Scientist: The target is a thiamine phosphate synthase/TenI domain-containing protein from Verrucomicrobiota, possibly just one domain of it. The site is mostly loops, with a little helix and strand, and the binder is a nanobody.

Target sequence: MSSTLRIAVISSPNFQKGEPKMVTELLENGLDKFHLRKPDHSVARTAEFLDAIPRRMLKKIIIHRTPELLKDYPVGGYHHTARESLKPFRRSRSRSLHKLKELANVEPELSYVFFGPVYHSISKVGHKPKVPLADIRKSLAKLSKNPNRPMVYALGGIRRNKIGYLMDTGFDGVALLGSIWGKPNPVHAFKEFARTFDSHASRLKGGF

Starting nanobody: EVQLVESGGGLVQAGGSLRLSCVASGIIISNNQIAWYRQPPGNERDWVATIYDDLTDYADSVKGRFTVSRDNAKNTLYLQMNSLEPEDTATYYCWDKYNNIWGQGTLVTVSS

How do they meet?

Colleague: The structures, and whether a mutation helps, harms or preserves binding, are computed rather than measured. Numbering runs sequentially along each chain, with no antibody scheme. The binder's Gln33, Trp47 and CDR2 gather around the target's loop at Pro147 and Asn148. CDR3 reaches the target's Leu5, Lys33, Ser92 and Ser111.

Scientist: Would T50D/K97N/N99M be a stronger or a weaker candidate?

Colleague: Far weaker, the predictions suggest, with no reliable pose. In the parent sequence, our best so far, Thr50 hydrogen-bonds to target Asn148, Lys97 to the target's backbone, and Asn99 to target Lys33. All three side chains change together, so none takes the blame alone.

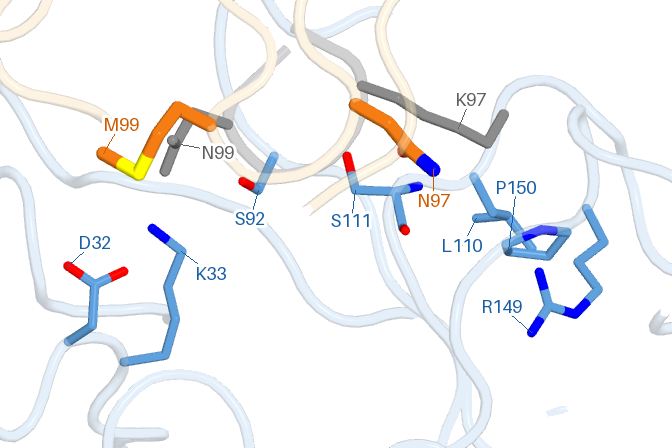
K97N/N99M on the parent's pose, with old side chains gray, new ones orange, and target residues, including Lys33, Ser92 and Ser111, blue. These views use one predicted model apiece and draw its polar contacts as dashes; the text counts only contacts that most of the models share.

Scientist: Should N31Y/T50Y/Y98H be considered a gain-of-binding candidate?

Colleague: No, it is predicted to lose heavily. The parent's Asn31 hydrogen-bonds to the backbone of target Met1, and its Tyr98 to target Asp32. Two bulky new tyrosines might crowd the interface, and histidine may not reach Asp32, but the candidate's placement is too uncertain to tell.

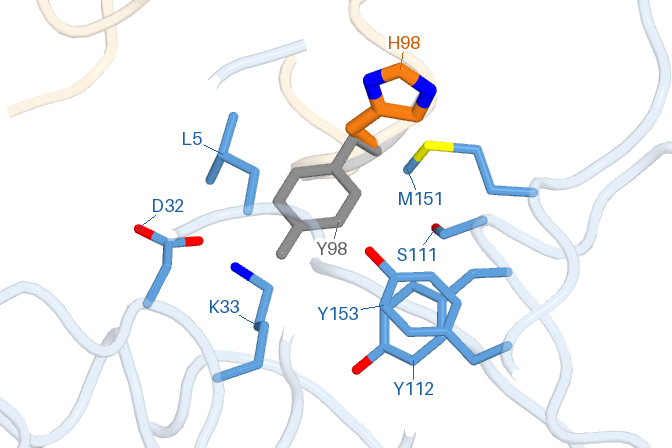
Y98H on the parent's pose, near target Leu5, Asp32 and Tyr112.

Scientist: Is T50S/K97W/Y98I expected to keep, gain or lose binding?

Colleague: It is expected to lose a great deal, and no convincing complex emerges. Tryptophan cannot reproduce the bonds from the binder's Lys97 to the backbone of target Pro108, Leu110 and Asn148. That is one plausible cause, though the mutations aren't separated.

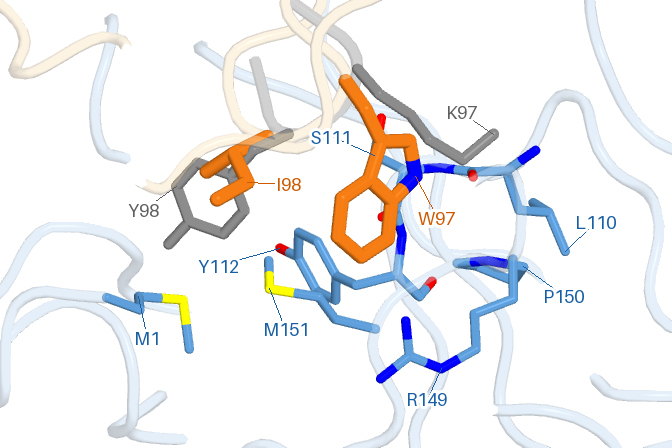
K97W/Y98I on the parent's pose, near target Leu110, Tyr112 and Pro150.

Scientist: Should I prioritize N99H when choosing binders to make?

Colleague: No, predicted binding falls sharply. The binder's Asn99 hydrogen-bonds to target Lys33 and pairs backbone to backbone with target Ser92. Histidine yields no dependable pose, perhaps because its rigid ring fits that spot poorly.

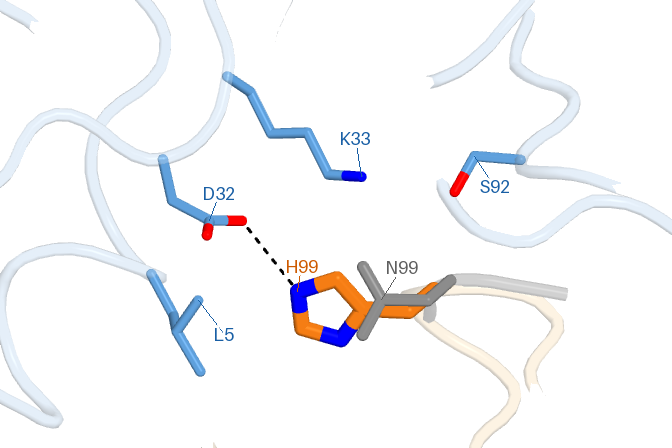
N99H beside target Asp32, Lys33 and Ser92.

Scientist: Could N32D/L55Y/I101K weaken the interaction?

Colleague: Yes, severely, by prediction, leaving the pose unresolved. The parent's Leu55 rests against target Lys145 and Pro147, and its Ile101 against target Arg91, while Asn32 only grazes the target. A lysine beside Arg91 could be repelled, but the other mutations may contribute.

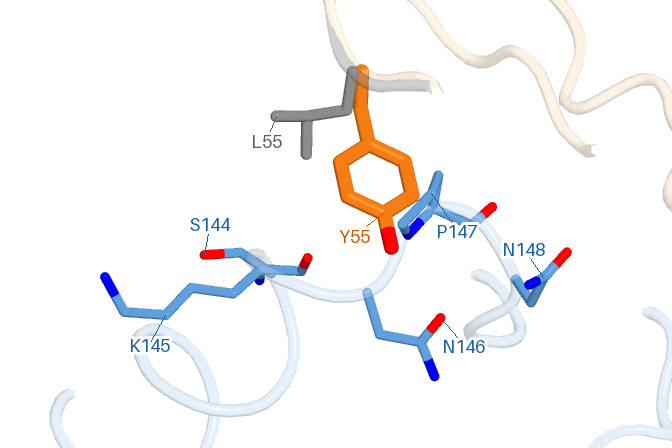
L55Y on the parent's pose, beside target Lys145 and Pro147.

Scientist: Summarise the binding consequence of Q33L.

Colleague: Greatly reduced predicted binding, without a trustworthy pose. The binder's Gln33 hydrogen-bonds to the backbone of target Pro147 and Arg149. Leucine's side chain has no polar atoms, so it probably gives up an anchor on that loop.

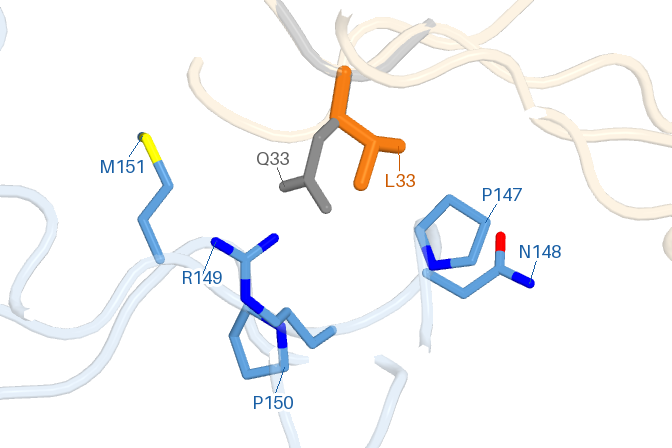
Q33L on the parent's pose, near target Pro147, Arg149 and Met151.

Scientist: Would Y98D bind more strongly or more weakly?

Colleague: Much more weakly, it seems from the modelling, with no clear placement. Besides bonding to target Asp32, the binder's Tyr98 lies against target Leu5, Lys33, Tyr112 and Met151. Aspartate likely sacrifices that packing while bringing negative charge near Asp32.

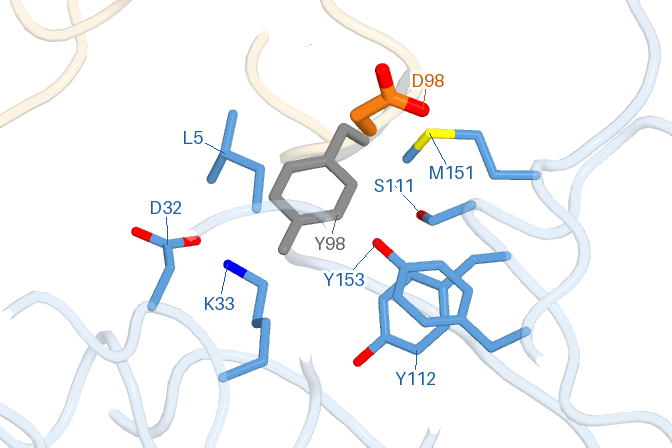
Y98D on the parent's pose, among target Leu5, Asp32 and Met151.

Scientist: Does I28T/Y52L/D57S count as a gain of binding?

Colleague: No, predicted binding is about the same, so the parent sequence stays. Binder position 28 has no lasting contact either way, and Ser57 touches target Pro147 as aspartate does. Leu52 loses the tyrosine's contacts with target Pro147 and Arg149, and packing on Lys145 and Met151 lapses elsewhere. The ring at 52 looks dispensable, unless another mutation compensates.

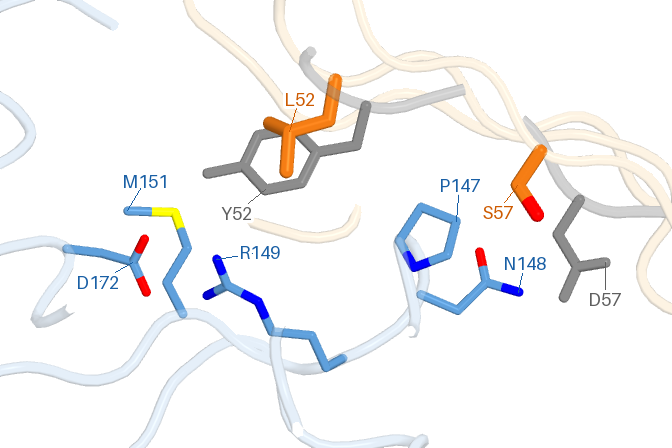
Y52L/D57S near target Pro147, Asn148 and Arg149.

Scientist: Would you expect I34L/Y52F/Y98W to keep, gain or lose binding?

Colleague: A large loss is expected, and the pose is uncertain. The parent's Ile34 makes no regular target contact, and phenylalanine removes only Tyr52's hydroxyl. Tryptophan may be too large for the space Tyr98 occupies, although this combination can't establish that.

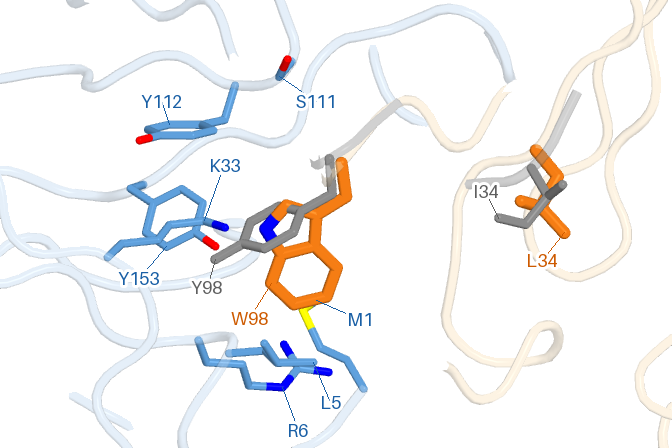
I34L/Y98W with target Leu5, Lys33 and Tyr112.

Scientist: Does Y98R deserve priority?

Colleague: No, computed binding drops steeply, with no credible pose. Arginine might in principle pair with target Asp32, but target Lys33 is also close and the patch is largely hydrophobic. Together with Y98D, this suggests that neither charge suits it.

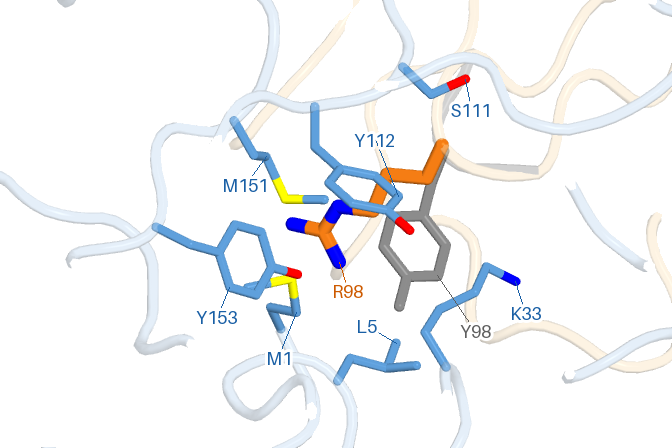
Y98R on the parent's pose, near target Leu5, Lys33 and Met151.

Scientist: Could D57A weaken the interaction?

Colleague: Unlikely; it is predicted to strengthen it, and joins the parent sequence. Ala57 still touches target Pro147. The binder's Tyr52 gains a hydrogen bond to target Asp172, and Asn100 one to the backbone of target Arg90, while some packing on Arg149 and Met151 goes. A methyl group plausibly suits proline's ring better than a carboxylate does. Serine also removes the charge, but it is polar, and its neutral result includes other mutations.

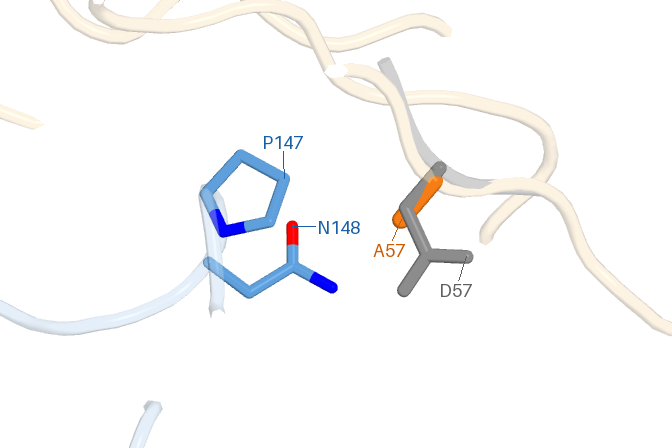
D57A beside target Pro147 and Asn148.

Scientist: Sum up what N32L/L55A/Y98I does to binding.

Colleague: Enhanced binding is predicted, and all three carry forward. The pose shifts: Ile98 meets target Met1 in place of the tyrosine's partners, Ala55 keeps target Pro147 but loses Lys145, and Leu32 has no consistent contact. The binder's Tyr37 and Trp47 pick up target Glu109 and Pro108, respectively, while the Asp172 bond disappears. Y98I also appears in a much weaker candidate above, so its accompanying mutations seem to matter.

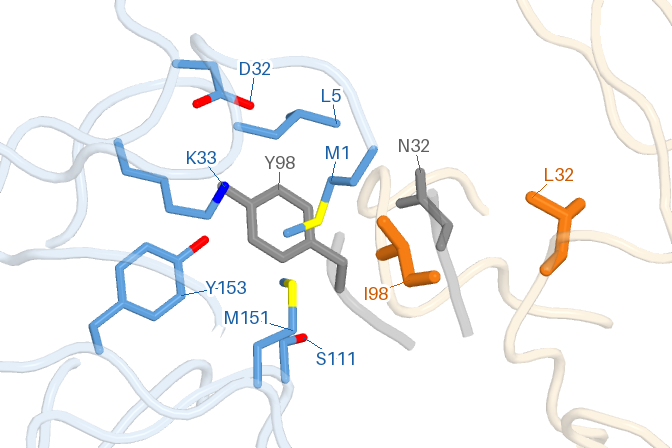
N32L/Y98I near target Met1, Leu5 and Lys33.

Scientist: Is T56I/K97R/N100G a stronger or a weaker candidate?

Colleague: Weaker, according to the predictions. Arg97 adds hydrogen bonds, including to the backbone of target Leu110 and Arg149, but Gly100 gives up packing on target Arg93. The Tyr37 and Trp47 contacts with target Glu109 and Pro108 also go, and binder position 56 still only brushes Pro147. Extra bonds at one residue need not improve the whole interface.

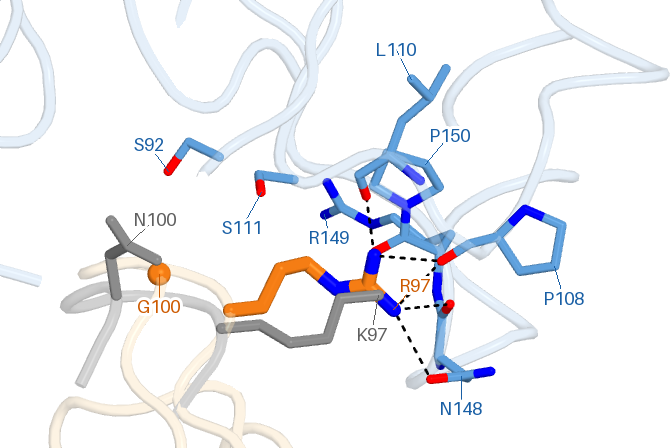
K97R/N100G with target Ser92, Pro108, Leu110 and Asn148.

Scientist: Should W95K be considered a gain-of-binding mutation?

Colleague: Yes, it gains predicted binding and enters the parent sequence. The binder's Trp95 leans on target Glu109, whereas Lys95 has no stable partner, so no salt bridge explains it. The pose moves again: the binder's Gln33 and Tyr52 reach target Met151, Trp47 trades target Pro108 for a hydrogen bond to Asn148, and Tyr37 leaves Glu109. Removing the bulky ring may let the binder settle toward Asn148 and Met151.

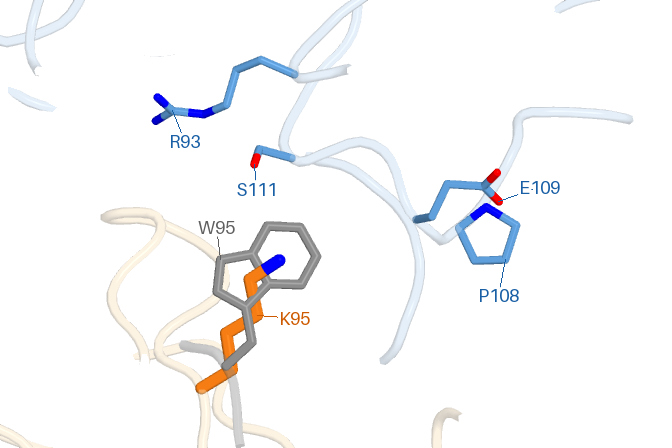
W95K near target Arg93, Pro108 and Glu109.

Scientist: Is Y52L/N99Q/N100D likely to keep, gain or lose binding?

Colleague: It is predicted to gain, and becomes the parent sequence. Each position keeps its target partners: Pro147 and Met151 for Leu52, Leu5 for Gln99, and Arg93 for Asp100. The binder's Lys97 loses its bond to target Pro108. Aspartate may complement Arg93's charge, but the contacts alone don't explain the gain.

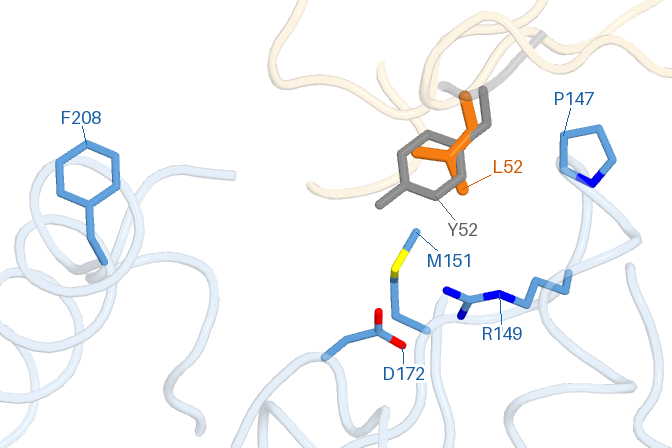
Y52L near target Pro147, Arg149 and Met151.

Scientist: Should I put I27E high on my list?

Colleague: No, modelled binding falls a long way. The binder's Ile27 has no persistent target contact, Glu27 merely skims target Ser2, and Lys97 even regains its bond to target Pro108. These contacts don't account for the loss.

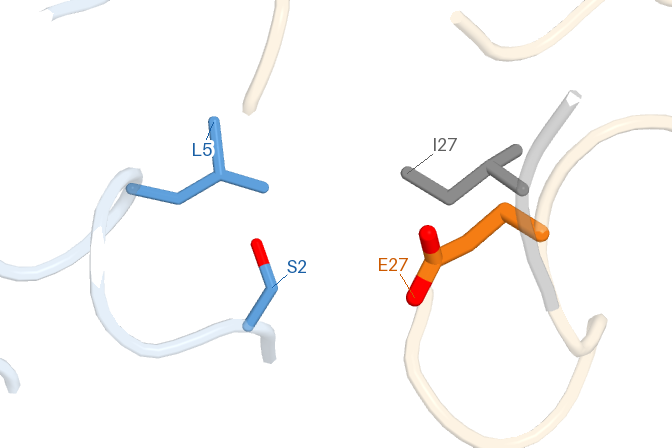
I27E near target Ser2 and Leu5.

Scientist: Which design is best overall?

Colleague: The one carrying N32L/Y52L/L55A/D57A/W95K/Y98I/N99Q/N100D. It is predicted to bind far better than the start, with a confidently modelled interface that includes a salt bridge from its Glu44 to target Arg90.

Final sequence: EVQLVESGGGLVQAGGSLRLSCVASGIIISNLQIAWYRQPPGNERDWVATILDDATAYADSVKGRFTVSRDNAKNTLYLQMNSLEPEDTATYYCKDKIQDIWGQGTLVTVSS

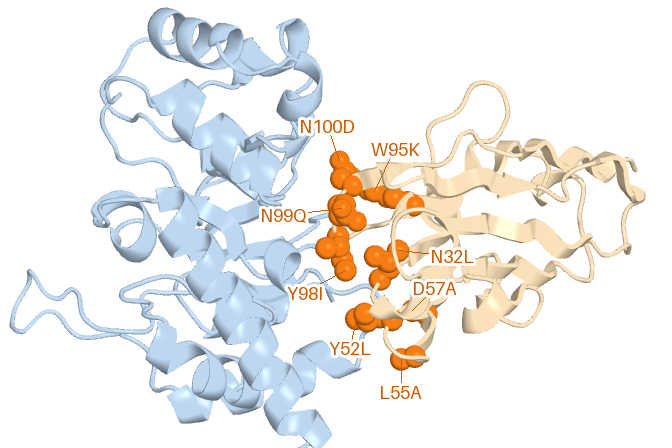
The final complex, with the target pale blue, the binder pale orange, and side chains that differ from the start as orange spheres.

Scientist: So what does this target want from a binder?

Colleague: The predictions favor hydrogen bonds into the target's Pro147 to Arg149 loop from the binder's Gln33, Thr50 and Lys97, though only Gln33 is tested alone. Around those bonds they favor nonpolar packing: Trp47 on target Asn148, small alanines at 55 and 57 on Pro147, and Leu52 across Pro147 and Met151.

In CDR3, they favor lysine over tryptophan at 95 and, as parts of combinations, hydrophobic Ile98 against target Met1 and Leu5, Gln99 beside Leu5, and Asp100 beside Arg93. In the backgrounds tried, they disfavor charge at binder position 98, histidine at 99, leucine at 33 and glutamate at 27. Because the pose can shift, each preference needs reconsidering when its neighbours change.